Researcher: The target is a ubiquitin-like domain-containing protein from Blepharisma stoltei.

Target sequence: MRITIEPERTLGIEAISVDPNYDDTIENVMCLISLKITTVSSSELELIYNGRLLPLSTTLDKQNIREGHTLQLKRRRTSCCTLL

Starting nanobody, numbered sequentially: QVQLQESGGGVVGPGGSLRLACAFSGRTSDFIALAWFRQTPGEERDFVAAIQASGSSTSYGDFVEGRFTITRDNAKNTVNLQMNFLKPEDTADYYCAAIRPSFPGSFEFYWGQGTQVTVSS

Co-folded model of the target and the binder:
Amino acid sequence: MRITIEPERTLGIEAISVDPNYDDTIENVMCLISLKITTVSSSELELIYNGRLLPLSTTLDKQNIREGHTLQLKRRRTSCCTLL
Amino acid sequence: QVQLQESGGGVVGPGGSLRLACAFSGRTSDFIALAWFRQTPGEERDFVAAIQASGSSTSYGDFVEGRFTITRDNAKNTVNLQMNFLKPEDTADYYCAAIRPSFPGSFEFYWGQGTQVTVSS
């Protein structure tokens, strides 16, 4: 299936398309993104669908993500108080 | 831990074809994807093609425009790139990569040494 990855404006990256399978994990999708977007590390990014963070271990099928849907790509938020 | 060796580069005329091969050895069970990239002097590596380590799902850079095909041969432990209708703009060093998950959302790239493709006018 084909899906669109729409980056938040502050990333300075154009939208891209990827062609995952229904049973691919979000980790697989992040790998596809990392092949096409090299200006920001994938470890600094996260995927959002319907306003919710997508965990890496779930699948597109389990999230009801279908042909032509759009996922939002955002910079991962990290609380400075939990890093140490 | 993993070794990658590219072959099949060379010089061809415009419209010609080449087939690149990447042989890999070592620990291969935890790859998430295998890929080809290319690089011209003074530029960053550019994504060419990828194949998922499980299944047959493939992805291509936009400039490929249906001209290249990535395939995997598990019996030979190779990943191949068939390149057709080559243009002078395809002239580059072509690198094979193996991709492995590391920390959550993070990926390690293991690179071969590269093989030169030259498309002369």

All structures and outcomes here come from computation, not experiment.

The first variant combines I32→K and P104→F. Binder I32 rests against target E27, N28 and C31, while P104 grazes target L56. Is predicted binding diminished?

Modeller: Yes, diminished, so the starting design remains the template. K32 forms a salt bridge with target E27 and a hydrogen bond to N28, but F104 only brushes target S43, and binder G105 loses its backbone bond there. Either mutation could be responsible.

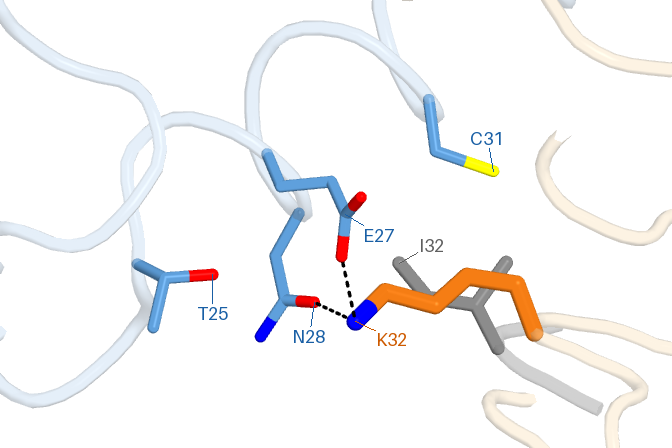
I32→K, with the old side chain gray, the new one orange, and target T25, E27, N28 and C31 blue. Each close-up shows one of several predicted models, with close polar atoms joined by dashes; the description keeps to bonds found in a majority of the models.

Researcher: Binder F107, in CDR3, sits among target E27, M30, C31 and S42. Which direction does predicted affinity move with F107→Y?

Modeller: Sharply downward, and the binder cannot be placed reliably. The added hydroxyl may be hard to accommodate in that pocket.

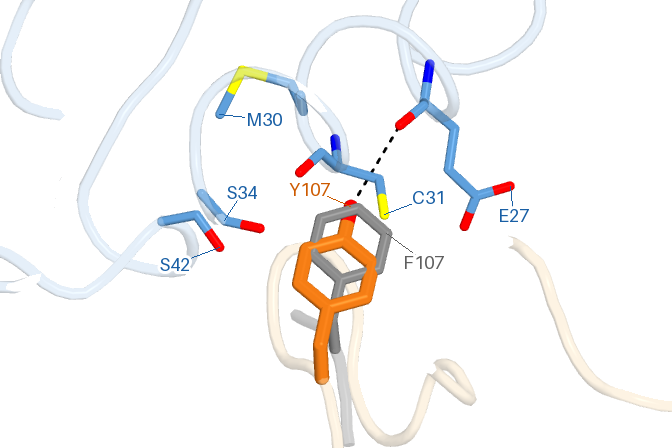
F107→Y beside target E27, M30, C31, S34 and S42.

Researcher: Binder A50, in CDR2, just reaches target L35. Following A50→F, how does binding compare with the template?

Modeller: It is predicted to be comparable. The ring meets target C31, L32 and L35, but binder I32 loses C31, so one contact may simply replace another.

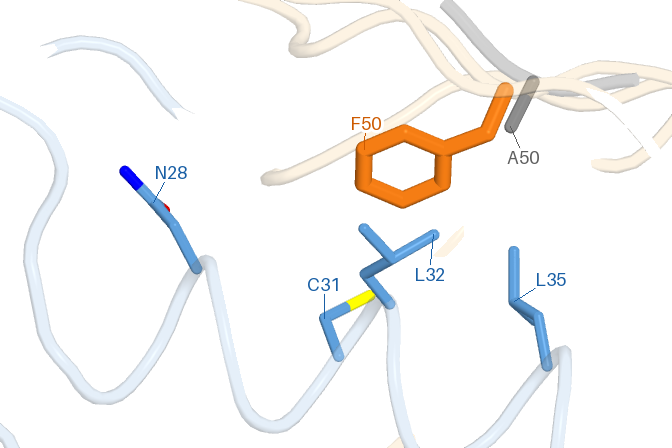
A50→F beside target N28, C31, L32 and L35.

Researcher: If I32→N were made, replacing the CDR1 contact with target E27, N28 and C31, would you expect a stronger or weaker binder?

Modeller: Weaker, by prediction. Asparagine only skims N28 and C31, and binder P101 loses target E27. A small polar side chain probably covers this helix less well.

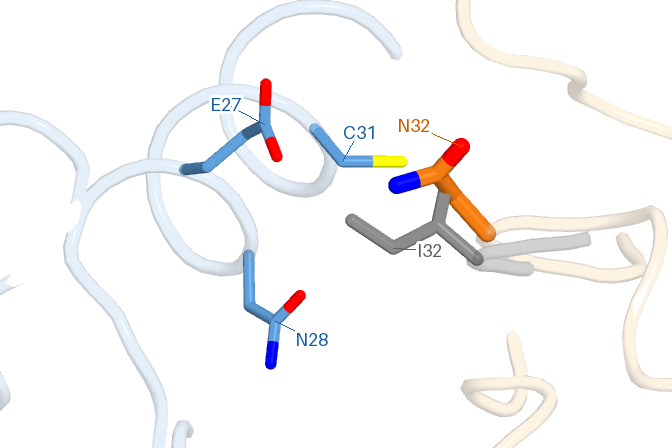
I32→N beside target E27, N28 and C31.

Researcher: Binder P101 touches target E27, and F107 touches E27, M30, C31 and S42. Is predicted binding diminished in the P101→H, F107→S variant?

Modeller: Yes, greatly, with no dependable bound structure. Losing the aromatic ring is a plausible cause, although the histidine may contribute.

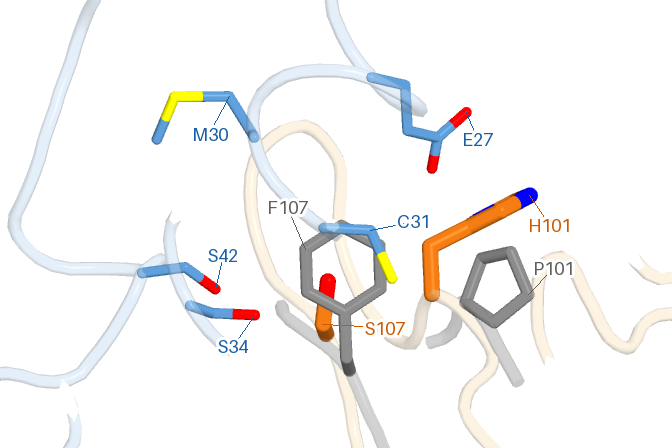
F107→S and P101→H beside target E27, M30, C31, S34 and S42.

Researcher: Binder Q52, in CDR2, lightly contacts target N28 and L32. Which way does computed affinity move with Q52→F?

Modeller: It stays about where it was. Phenylalanine lies against target N28, C31 and L32, but the added contact brings no evident benefit.

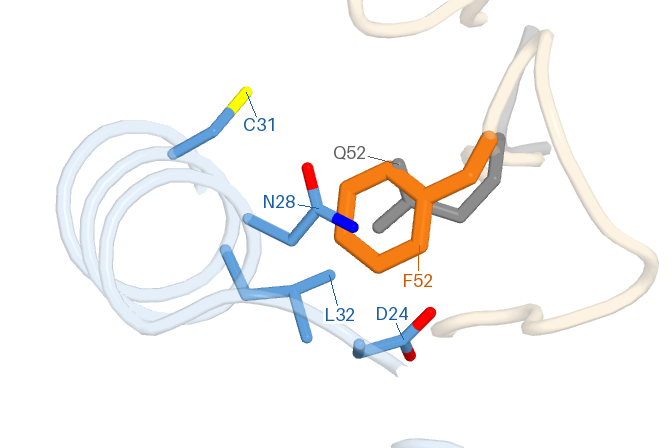
Q52→F beside target D24, N28, C31 and L32.

Researcher: Binder G55, also in CDR2, has no lasting target contact. Following G55→S, how does the binder compare?

Modeller: It is predicted to bind better and becomes the template. Serine hydrogen-bonds to target D24, probably helping by giving that carboxylate a partner.

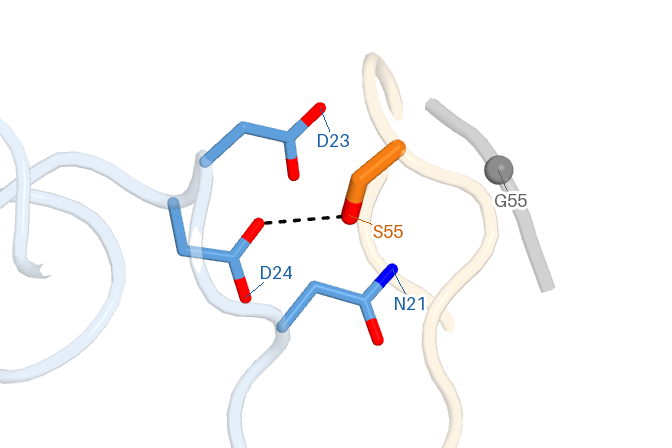
G55→S beside target N21, D23 and D24.

Researcher: Binder I32 covers target E27, N28 and C31, and S55 bonds to D24. Would I32→G with S55→G make a stronger or weaker binder?

Modeller: Much weaker in the predictions. Neither glycine keeps a steady contact, and binder P101 loses target E27. The lost packing and hydrogen bond probably both matter.

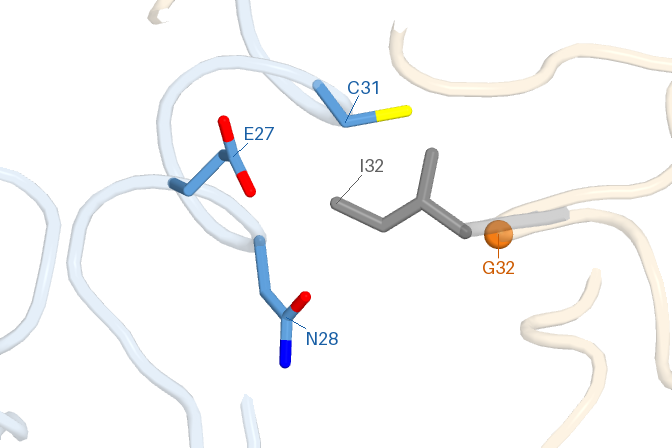
I32→G beside target E27, N28 and C31.

Researcher: Binder S57 now touches target N21 and hydrogen-bonds to D24. Is predicted binding diminished in the S57→G variant?

Modeller: No, it is enhanced, and the mutation joins the template. Glycine only brushes target D19, P20, N21 and D24, but binder Q52 gains a bond to D24, and binder T58 pairs backbones with D19. Removing the side chain may let CDR2 settle closer.

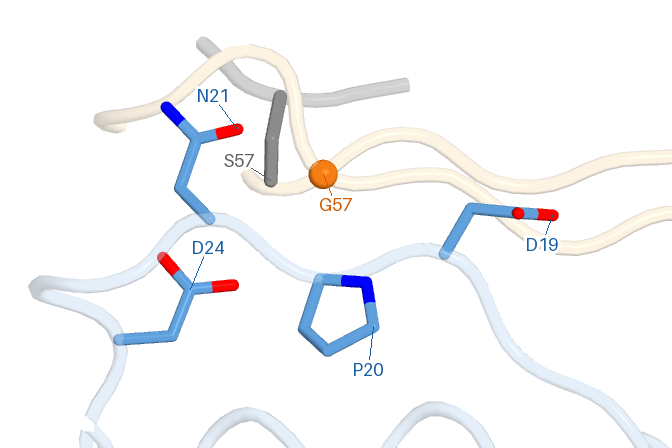
S57→G beside target D19, P20, N21 and D24.

Researcher: Neighbouring S56 grazes target D19 and N21. Which direction does modelled affinity move with S56→G?

Modeller: Steeply downward. Glycine still grazes N21, while binder S59 loses target L32 and binder D62 loses its salt bridge to target K36. The local contacts explain little; consecutive glycines may make the loop too flexible.

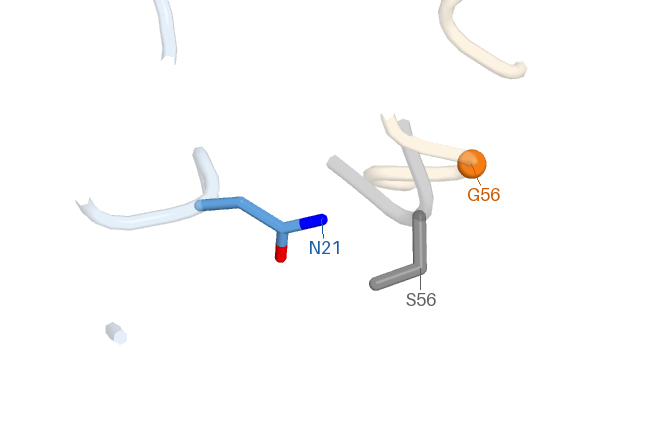
S56→G beside target N21.

Researcher: Binder A50 skims target L32 and L35, while S55 touches N21 and bonds to D24. Following A50→P and S55→A, how does binding compare?

Modeller: It is predicted to be worse than the template's. Proline meets target L32, alanine holds no contact, and the backbone pairing with target D19 disappears. The missing hydroxyl could be responsible, as could strain from proline.

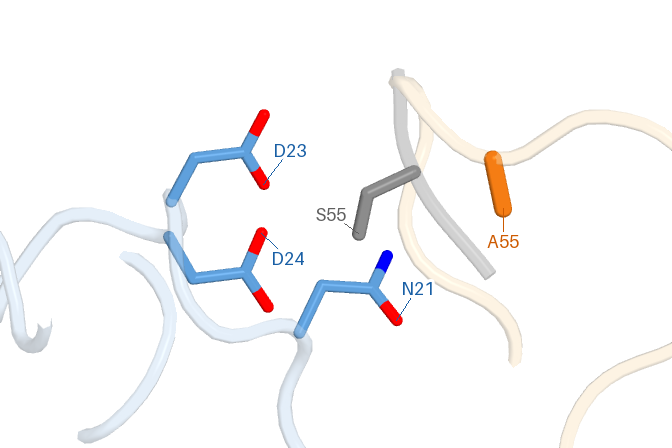
S55→A beside target N21, D23 and D24.

Researcher: Binder Q52 bonds to target D24 and the N28 backbone, and both Q52 and S59 touch target L32. Would Q52→L with S59→E be stronger or weaker?

Modeller: Neither; predicted binding is comparable. Leucine contacts target N28 and L32, and glutamate forms salt bridges with target R2 and K36. However, binder Y60 and D62 lose K36, and T58 loses its pairing with target D19, so gains and losses may cancel.

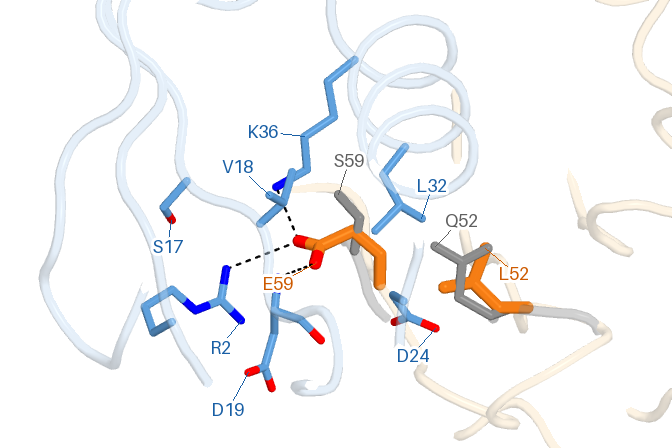
S59→E and Q52→L beside target R2, V18, D19, D24, L32 and K36.

Researcher: Binder P101 now only just reaches target E27. Is predicted binding diminished with P101→V?

Modeller: No, it is about the same, and the template keeps proline. Valine contacts E27 more fully, while binder G105 trades its backbone bond with target S43 for one with E27, apparently an even exchange.

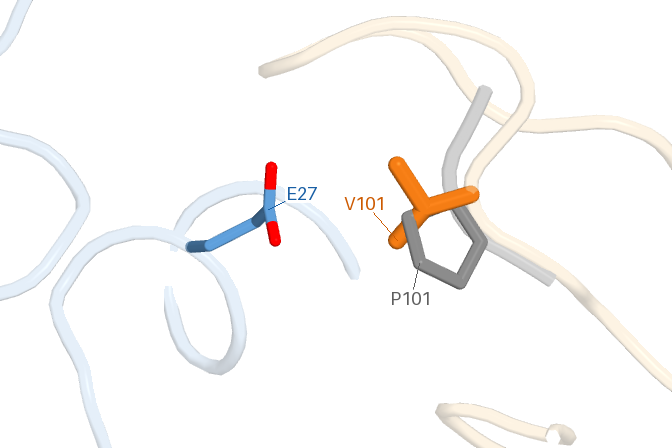
P101→V beside target E27.

Researcher: Binder G57 skims target D19, P20, N21 and D24, and the G105 backbone bonds to target S42 and S43. Where does predicted affinity go with G57→D and G105→W?

Modeller: Far downward. Tryptophan reaches target L56 and R76 but loses the S43 bond. Aspartate bonds to N21 yet sits near the similarly charged D24. Repulsion and added bulk are both plausible causes.

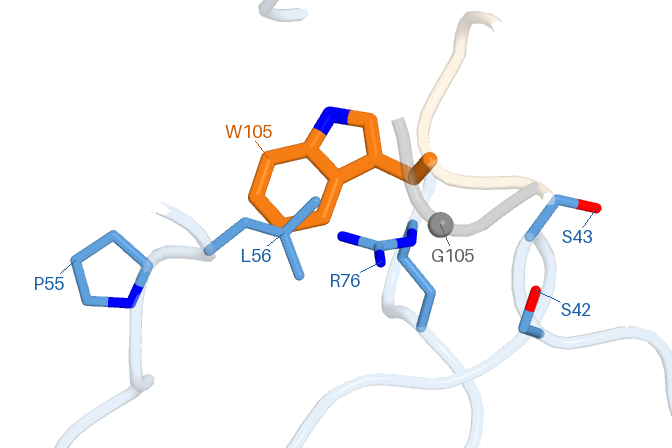
G105→W beside target S42, S43, P55, L56 and R76.

Researcher: Binder I32 contacts target E27, N28 and C31, and I99, in CDR3, contacts C31 and L35. Following I32→L and I99→V, how does the binder compare?

Modeller: It is predicted to bind worse. Leucine keeps E27 and C31, while valine keeps only C31. Valine may be too short to span the site, though this variant cannot separate the mutations.

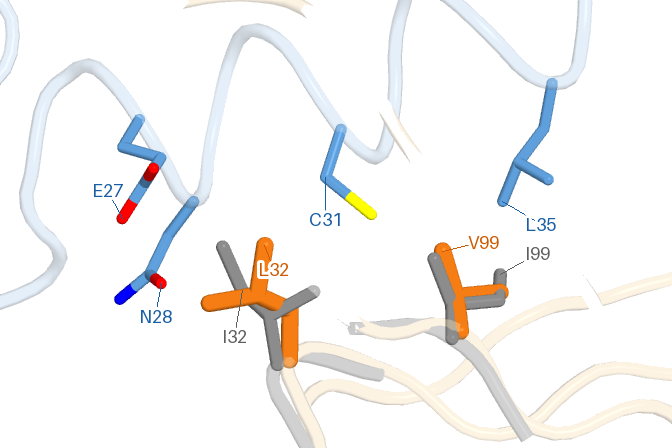
I32→L and I99→V beside target E27, N28, C31 and L35.

Researcher: Binder S59 lies against target L32, and I99 against C31 and L35. Would S59→H with I99→L be stronger or weaker?

Modeller: Much weaker, as modelled. Histidine keeps target L32, leucine keeps only L35, and binder Q52 loses its bonds to target D24 and N28. Either new shape might shift how the binder sits.

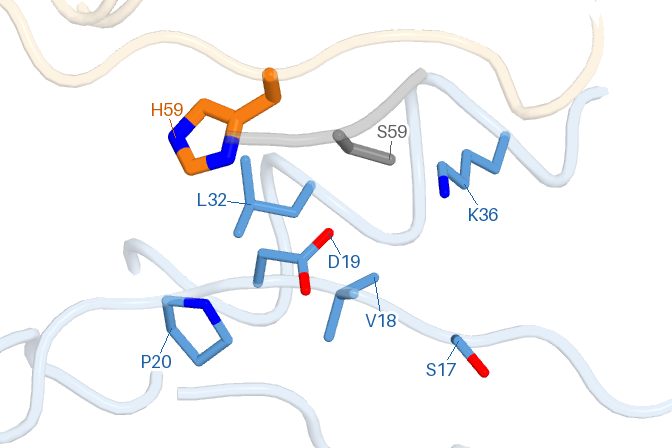
S59→H beside target S17, V18, D19, P20, L32 and K36.

Researcher: Binder Q52 contacts target D24, N28 and L32, and T58 pairs backbones with D19. Is predicted binding diminished in the Q52→I, T58→N variant?

Modeller: No, it is enhanced, and both mutations enter the template. Isoleucine rests on target N28 and L32 without glutamine's hydrogen bonds, and asparagine preserves the D19 pairing. These contacts do not explain the gain.

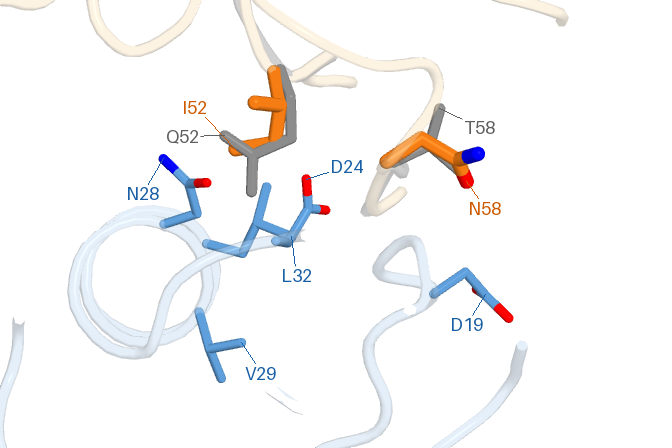
Q52→I and T58→N beside target D19, D24, N28, V29 and L32.

Researcher: Binder N58 pairs with target D19, and P101 grazes E27. Which direction does computed affinity move with N58→T and P101→V?

Modeller: Downward. Threonine keeps the pairing and valine meets E27, but binder S56 and G105 lose their bonds to target N21 and S43, respectively. Since P101→V was neutral on the previous template, N58 probably matters, perhaps by shaping CDR2.

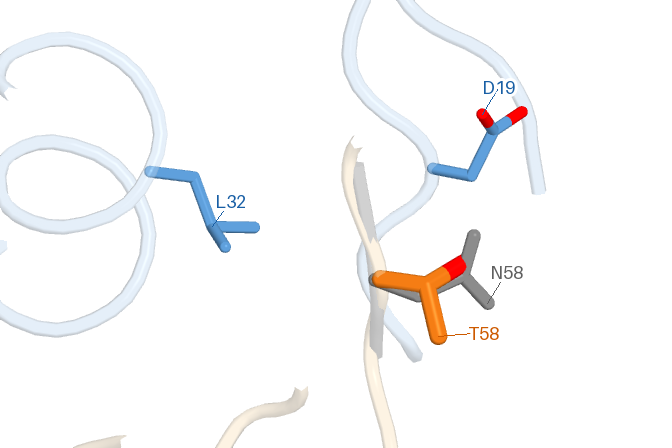
N58→T beside target D19 and L32.

Researcher: Binder I32 now touches target E27 and C31. Following I32→L alone, how does binding compare?

Modeller: It is predicted to be comparable, and isoleucine stays. Leucine, similarly hydrophobic, covers the same residues. That points to I99→V as the likelier cause of the earlier paired loss, although the template has changed since.

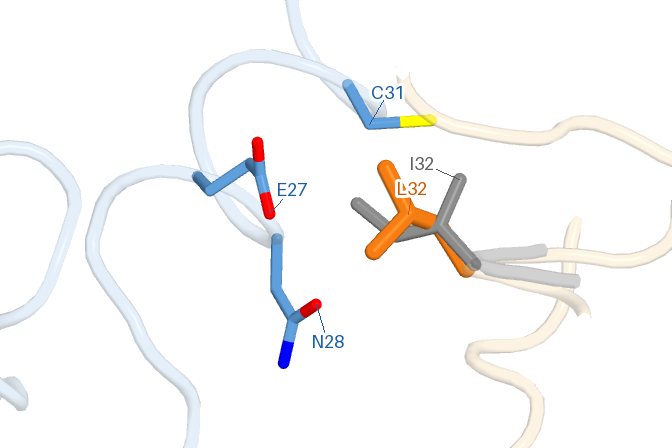
I32→L beside target E27, N28 and C31.

Researcher: Which design is best overall?

Modeller: The one carrying Q52→I, G55→S, S57→G and T58→N, all in CDR2, which is predicted to bind far better than the start.

Its sequence: QVQLQESGGGVVGPGGSLRLACAFSGRTSDFIALAWFRQTPGEERDFVAAIIASSSGNSYGDFVEGRFTITRDNAKNTVNLQMNFLKPEDTADYYCAAIRPSFPGSFEFYWGQGTQVTVSS

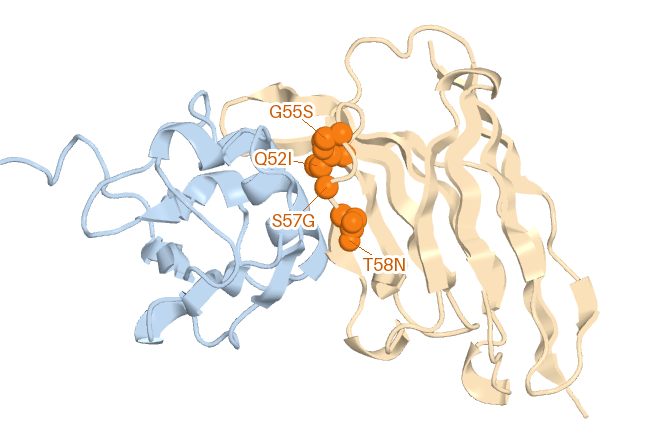
The final complex, with the target pale blue, the binder pale orange and the side chains that differ from the start as orange spheres.

Researcher: What does this target want from a binder?

Modeller: The predictions favor hydrophobic cover for the target helix from E27 to K36. On the binder, that means phenylalanine at 107, isoleucine or leucine at 32, and probably isoleucine at 99, with F37, F47 and F109 around target L35. Binder position 52 accepts several side chains, including isoleucine.

Facing target D19, N21 and D24, they favor a compact, polar CDR2: serine at 55 to bond with D24, serine at 56, glycine at 57 and probably asparagine at 58. The best design also retains binder D62's salt bridge to target K36 and binder G105's backbone bonds to target S42 and S43.

They argue against tyrosine at binder position 107, small or polar residues at 32, glycine at 56 and, less certainly, a negative charge near target D24. Extra aromatic contact or new salt bridges need not improve predicted binding, particularly when existing contacts are displaced.